Edits to a minibinder against a blue-light sensor protein

The target was a Pseudomonadota protein of the "sensors of blue-light using FAD" family.

Target sequence: MGNNLLECFLYQSKLAPGVDATCVAQIVKTARAFNEKAQITGILVFDGEVFCQYIEGPSYQVQNLITLLTRDPRHVNFTPLLQLHRQPYRRFSKWTMAYHLVDDAEVLEGIGSGPGEFALEKLQQLIPQLDTD

Starting minibinder sequence: SARRQYARNAATLQMVLDDREKLSPELVKLAESLLAIARRGNHGPAPDAELAEEIKRIMDATKAIRKLIKKLRN

Backbone model:
Amino acid sequence: MGNNLLECFLYQSKLAPGVDATCVAQIVKTARAFNEKAQITGILVFDGEVFCQYIEGPSYQVQNLITLLTRDPRHVNFTPLLQLHRQPYRRFSKWTMAYHLVDDAEVLEGIGSGPGEFALEKLQQLIPQLDTD
Amino acid sequence: SARRQYARNAATLQMVLDDREKLSPELVKLAESLLAIARRGNHGPAPDAELAEEIKRIMDATKAIRKLIKKLRN
Repeated sequence: MGNNLLECFLYQSKLAPGVDATCVAQIVKTARAFNEKAQITGILVFDGEVFCQYIEGPSYQVQNLITLLTRDPRHVNFTPLLQLHRQPYRRFSKWTMAYHLVDDAEVLEGIGSGPGEFALEKLQQLIPQLDTD
Repeated sequence: SARRQYARNAATLQMVLDDREKLSPELVKLAESLLAIARRGNHGPAPDAELAEEIKRIMDATKAIRKLIKKLRN
């Protein structure tokens, strides 16, 4: 999956006021369908209020997805944290999108205020916990 | 917070129910009843001791359902 140089993007946002948290199920389902076709891999983290998502894949497809994400009215406060170009390998090659993830809200509290590279490392550290839960 | 915990549970339970064809009818009914409780708690007033116990039961049940679905993917 994905054998050329990759675009990588990490952002944080907040569930829009008045939107029911069950919409996250639709977000994940739609993301998985799109990402499979677009050769995008990544992870979506939601703590009950805040989203944090990392995506990686072909530059055209990642840029297209970024545009769709910025237009999605189901979240607000869209805040880019990291964007990398021409990356040689996937960090989340195993699946098209992880889903609902952390029981500990502290994990996300530190992510939005630190360097984007550190935030990405924290997301990678969550994978074993998410796969076993 | 309790409200965020209910929101996480509601999101997870809805994801489980979107794959309902992989669940027994009994698990579907359980997931639906837990989802209703989680949505009520997410939109309701600040939690008290009764709501805290309810949150714990929902969290435990949601974990159990996720583990069963994971086994079925084998």

Every structure and outcome below was computed, and none was measured.

1. The first edit was A11G, in helix 1 of the binder, where the alanine's methyl group rested against V24 and F46 of the target. Computed binding went down sharply, and the edit was dropped. The glycine variant could not be placed on the target with any confidence. Glycine removes a hydrophobic contact and also tends to loosen a helix, so either effect or both may have been responsible.

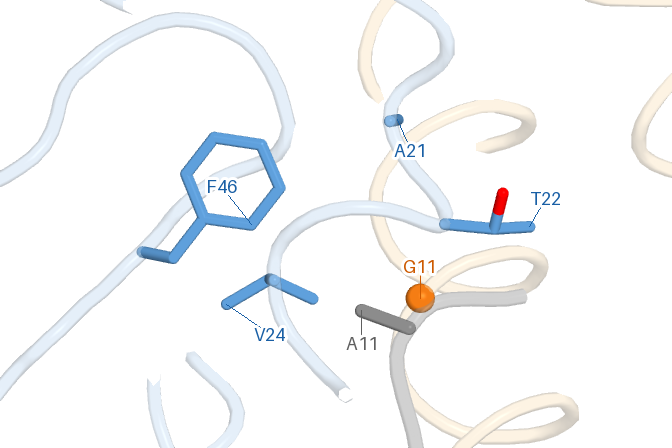
A11G beside target residues A21, T22, V24 and F46, with the old side chain in gray, the new residue in orange and the target's residues in blue. Throughout, dashed lines are the polar contacts of just the one model drawn; a bond that most other predictions lack is treated as absent in the text.

2. R8G removed a helix 1 arginine that hydrogen-bonded to the target backbone at D47 and V102 and lay against D47 and H100. Predicted binding was essentially unchanged, so the arginine stayed. The glycine only grazed the target's F46, G48, Y99 and L101, while binder T12 gained a hydrogen bond to Y99. That bond may have offset the loss, or the arginine may have contributed less than its contacts suggested.

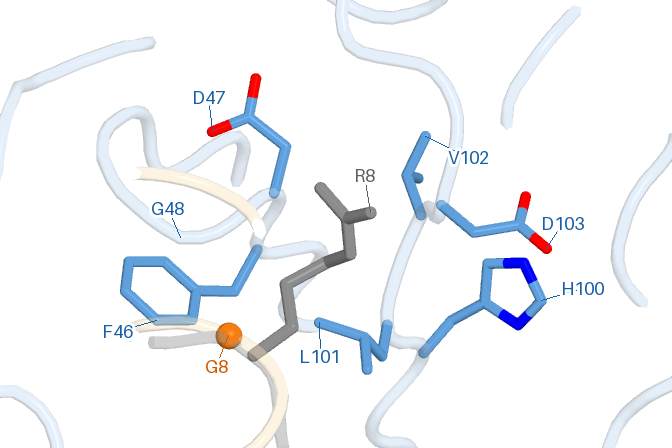
R8G with target residues F46, D47, G48, H100, L101, V102 and D103.

3. A7W put a tryptophan in place of a helix 1 alanine that sat against G48, in a target loop. The edit was predicted to impair binding and was not kept. The tryptophan still touched G48 and reached the target's L15 and A21, and binder T12 and R66 both met target L101. The added contacts did not pay off, perhaps because alanine let the helix approach the loop closely in a way that a bulky ring disturbed.

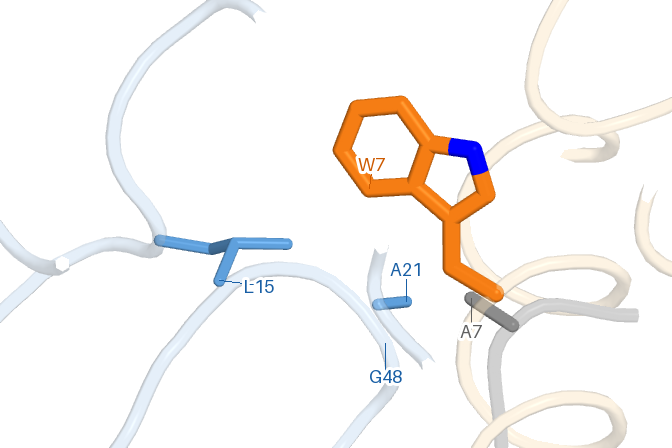
A7W with target residues L15, A21 and G48.

4. In helix 2, L35Y replaced a leucine that only brushed target T22. Computed binding fell far below that of the starting design, which remained the best design so far. No reliable bound arrangement emerged, so there were no new contacts to interpret. One possibility is that the leucine helped the binder's helices fit together and the larger, more polar tyrosine did not fit the same space.

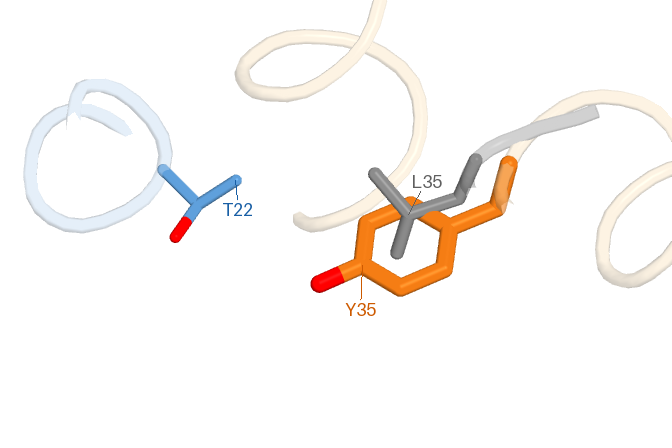
L35Y with target residue T22.

5. R39K exchanged one positive side chain for another in helix 2, where the arginine formed a salt bridge with target D20 and leaned on T22. Computed binding went down, and the arginine was retained. The lysine made only glancing contact with D20, although a salt bridge appeared between binder K63 and target D103. Charge alone seemed insufficient here, probably because arginine's longer reach and broad guanidinium group suited the aspartate better.

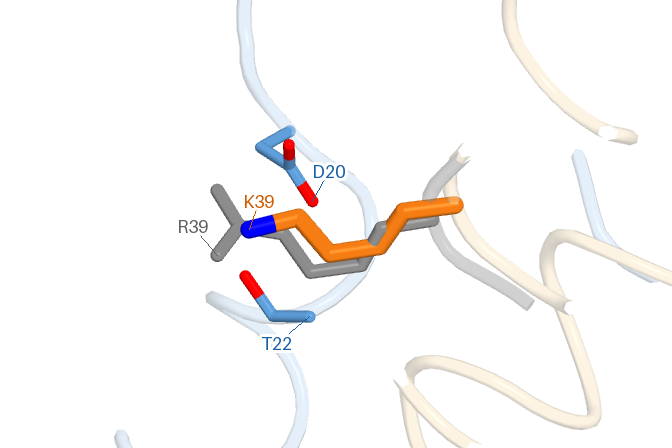
R39K with target residues D20 and T22.

6. R4E reversed a charge near the start of helix 1. The arginine lay along the target's D47, G48 and E49 and formed salt bridges with both acids. This variant was predicted to bind less well and was set aside. The glutamate still touched G48 and E49, but the salt bridges were gone and its negative charge sat close to that of E49. Attraction to this acidic loop had probably turned into repulsion.

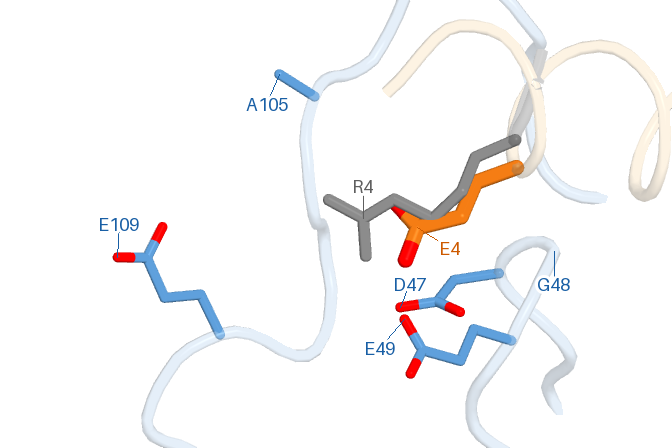
R4E with target residues D47, G48, E49, A105 and E109.

7. R39A cut back the helix 2 arginine that paired with target D20 and touched T22. The edit was predicted to impair binding, so the starting design again stood. The alanine had no lasting contact with the target, though binder R8, T12 and K63 picked up contacts with target V102, L101 and D103, respectively. Together with R39K, this suggested that the arginine's hold on D20 and T22 was worth more than the contacts gained elsewhere.

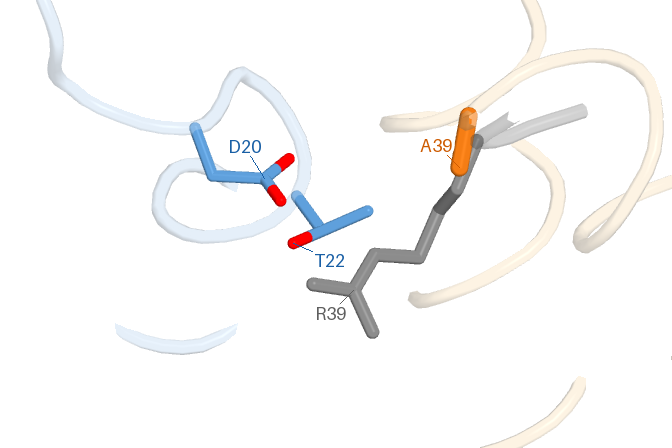
R39A with target residues D20 and T22.

8. K70N changed a helix 4 lysine that rested against target D131. Computed binding went up by a large margin, and this variant became the best design so far. The binder shifted on the target, the asparagine found no consistent partner, and binder A11 lost its contact with target F46. These contacts did not explain the gain, particularly as a lysine beside an aspartate would normally look favorable. Removing the lysine may have let the binder settle into a better overall position.

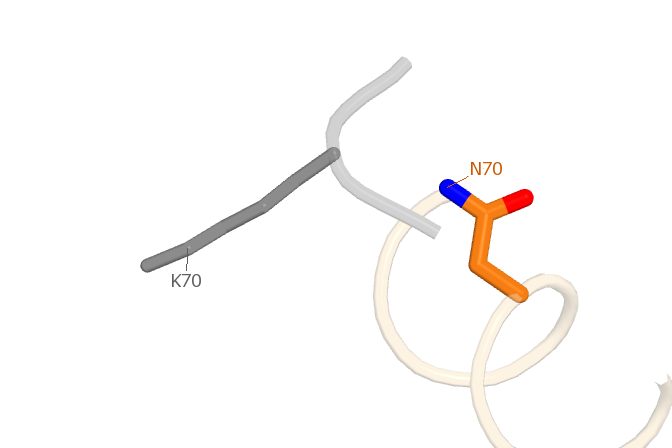
K70N, with the old binder laid onto the new pose and no target residue near enough to draw.

9. With K70N carried forward, A10I enlarged a helix 1 alanine that just reached target T22. The result was a steep drop in computed binding, and the edit was discarded. The isoleucine pressed against target A21 and T22, and binder A11 regained target F46. However, binder R4 no longer nestled against target D47, nor binder R39 against T22. The branched side chain may have acted as a wedge, disturbing two arginines that earlier variants had shown to be sensitive.

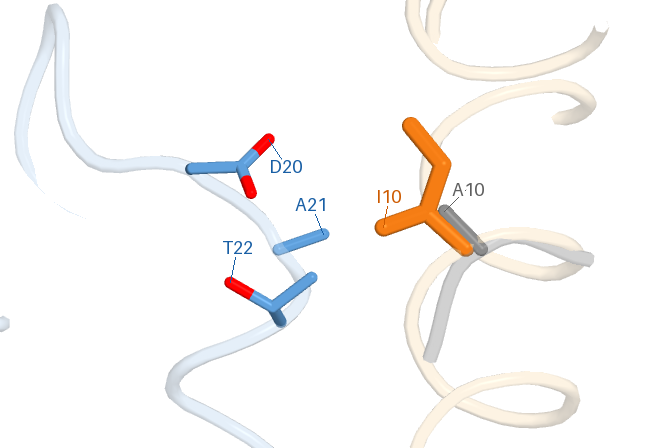
A10I with target residues D20, A21 and T22.

10. M15I replaced the helix 1 methionine that spanned the target's V24, A25, V28 and Y99. It was predicted to impair binding severely, so methionine stayed. The isoleucine held on to A25 and Y99 but missed both valines. Elsewhere, binder A11 regained target F46, and binder R73 came close to the like-charged target R32. A long, flexible side chain probably covered this hydrophobic patch better than a shorter, branched one, and the charge repulsion may have added to the cost.

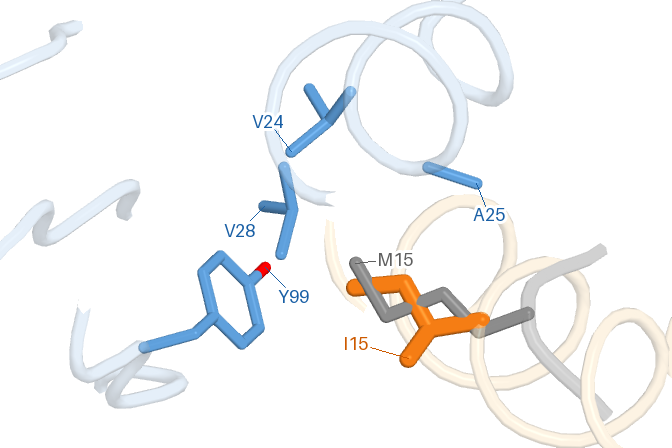
M15I with target residues V24, A25, V28 and Y99.

11. Q14Y introduced an aromatic ring where a helix 1 glutamine lay against T22 and A25 of a target helix. Computed binding went down heavily, and the edit was left behind. The tyrosine touched the same residues, and binder D18 gained a salt bridge with target K29, but binder A11 lost target V24. The ring may have propped helix 1 away from the surface that the small alanine needed to reach.

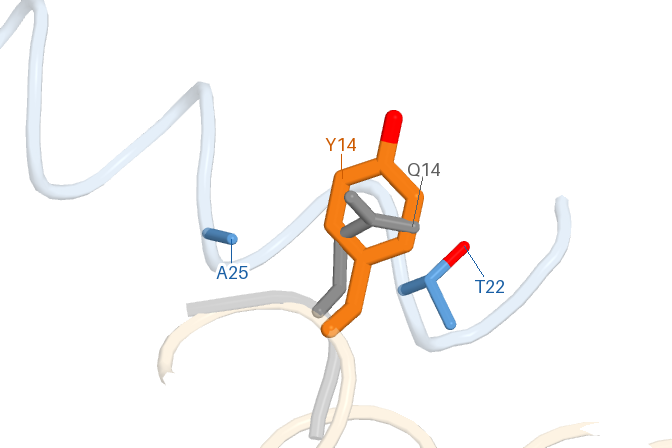
Q14Y with target residues T22 and A25.

12. D19E lengthened a helix 1 aspartate that had no persistent contact with the target. Predicted binding declined, and the aspartate was kept. The glutamate did not engage the target either, so the contacts offered no explanation.

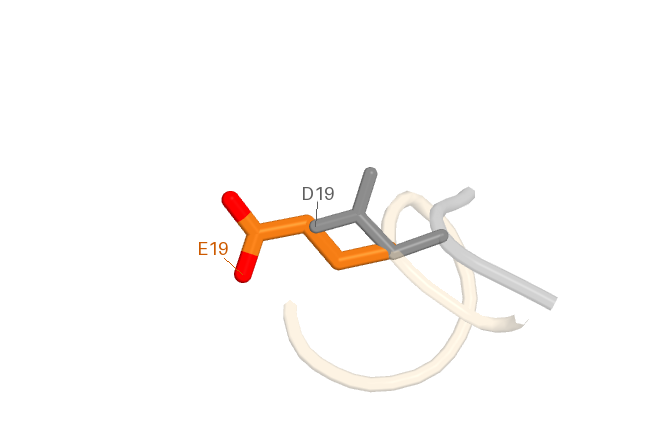
D19E, with no target residue near enough to draw.

13. A64G removed the methyl group from a helix 4 alanine that had no regular partner on the target. The edit was predicted to improve binding, making A64G/K70N the best design so far. The glycine likewise made no stable contact, which left the cause unclear. A little extra flexibility might have helped the end of helix 4 settle against the target.

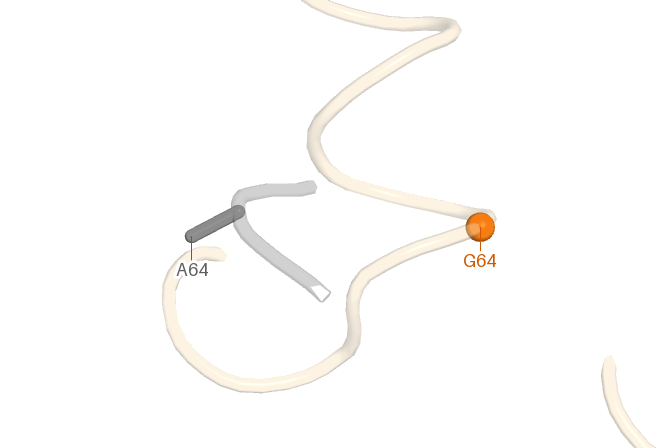
A64G, with the old binder laid onto the new pose and no target residue near enough to draw.

14. N70V was made on A64G/K70N, in which the helix 4 asparagine now touched target D133. Computed binding held about level, and the asparagine remained. The valine had no sustained contact with the target, suggesting that the contact with D133 was worth little.

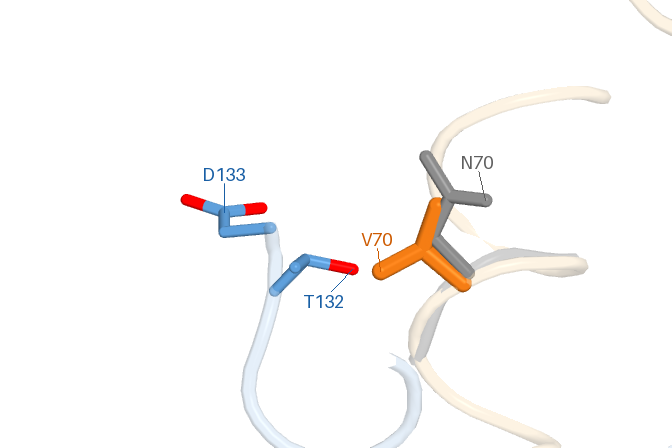
N70V with target residues T132 and D133.

15. L72V shortened a leucine near the end of helix 4 whose backbone hydrogen-bonded to target R32. There was no appreciable change in predicted binding, and the edit was not adopted. The valine made the same hydrogen bond. Because that bond used the binder's main chain, it probably depended little on which of these side chains was attached.

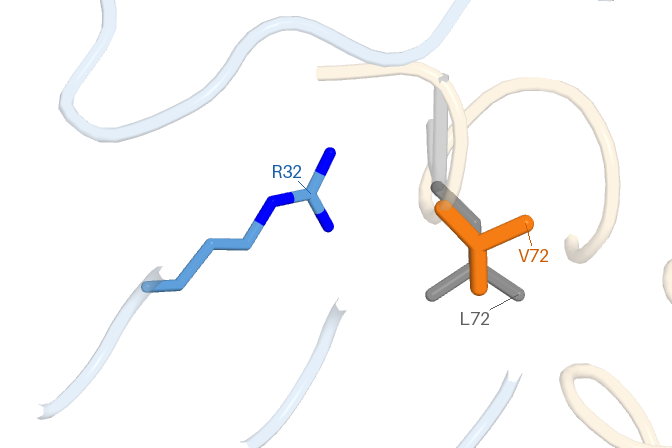
L72V with target residue R32.

16. N70E placed a negative charge where the binder's asparagine met target D133. Computed binding stayed about the same, leaving the best design so far unchanged. The glutamate formed no lasting contact with the target. With asparagine, valine and glutamate all performing alike, the earlier gain at this position probably came from losing lysine rather than from anything particular to asparagine.

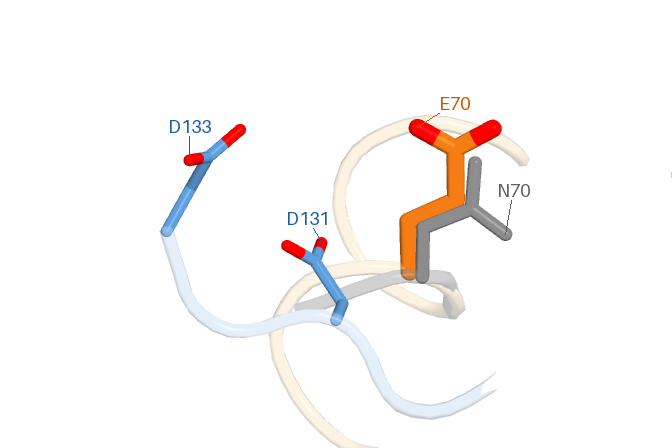
N70E with target residues D131 and D133.

The best design overall was A64G/K70N, with a confidently modelled interface and far better predicted binding than the starting design.

Final sequence: SARRQYARNAATLQMVLDDREKLSPELVKLAESLLAIARRGNHGPAPDAELAEEIKRIMDATKGIRKLINKLRN

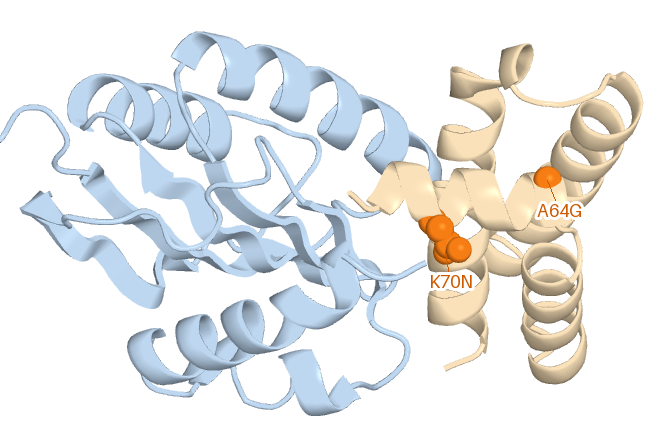
The whole final complex, with the target in pale blue, the binder in pale orange and the A64G and K70N positions as orange spheres.

Against this target, the predictions favored a closely fitting helix 1 supported by arginines. Binder position 4 favored arginine over glutamate opposite the target's acidic D47 and E49. Position 39 favored arginine for target D20, where even lysine fell short. Methionine suited binder position 15, reaching across target A25, V28 and Y99 in the final model. Alanine was preferred at binder positions 7, 10 and 11, and glutamine at 14. Binder R8 made extensive contacts but was dispensable in the starting design, while the hydrogen bond from binder H43 to target D20 went untested.

In helix 4, the predictions favored glycine at position 64 and a replacement for lysine at 70, where polar, hydrophobic and acidic side chains served about equally. The binder's last three residues met target R32, W95, Y99 and L130, largely through hydrogen bonds involving backbone atoms. The changes to avoid, by these predictions, were added bulk at binder positions 7, 10, 14 and 35, glycine at 11, isoleucine at 15, glutamate at 4 or 19, and loss of the arginine at 39.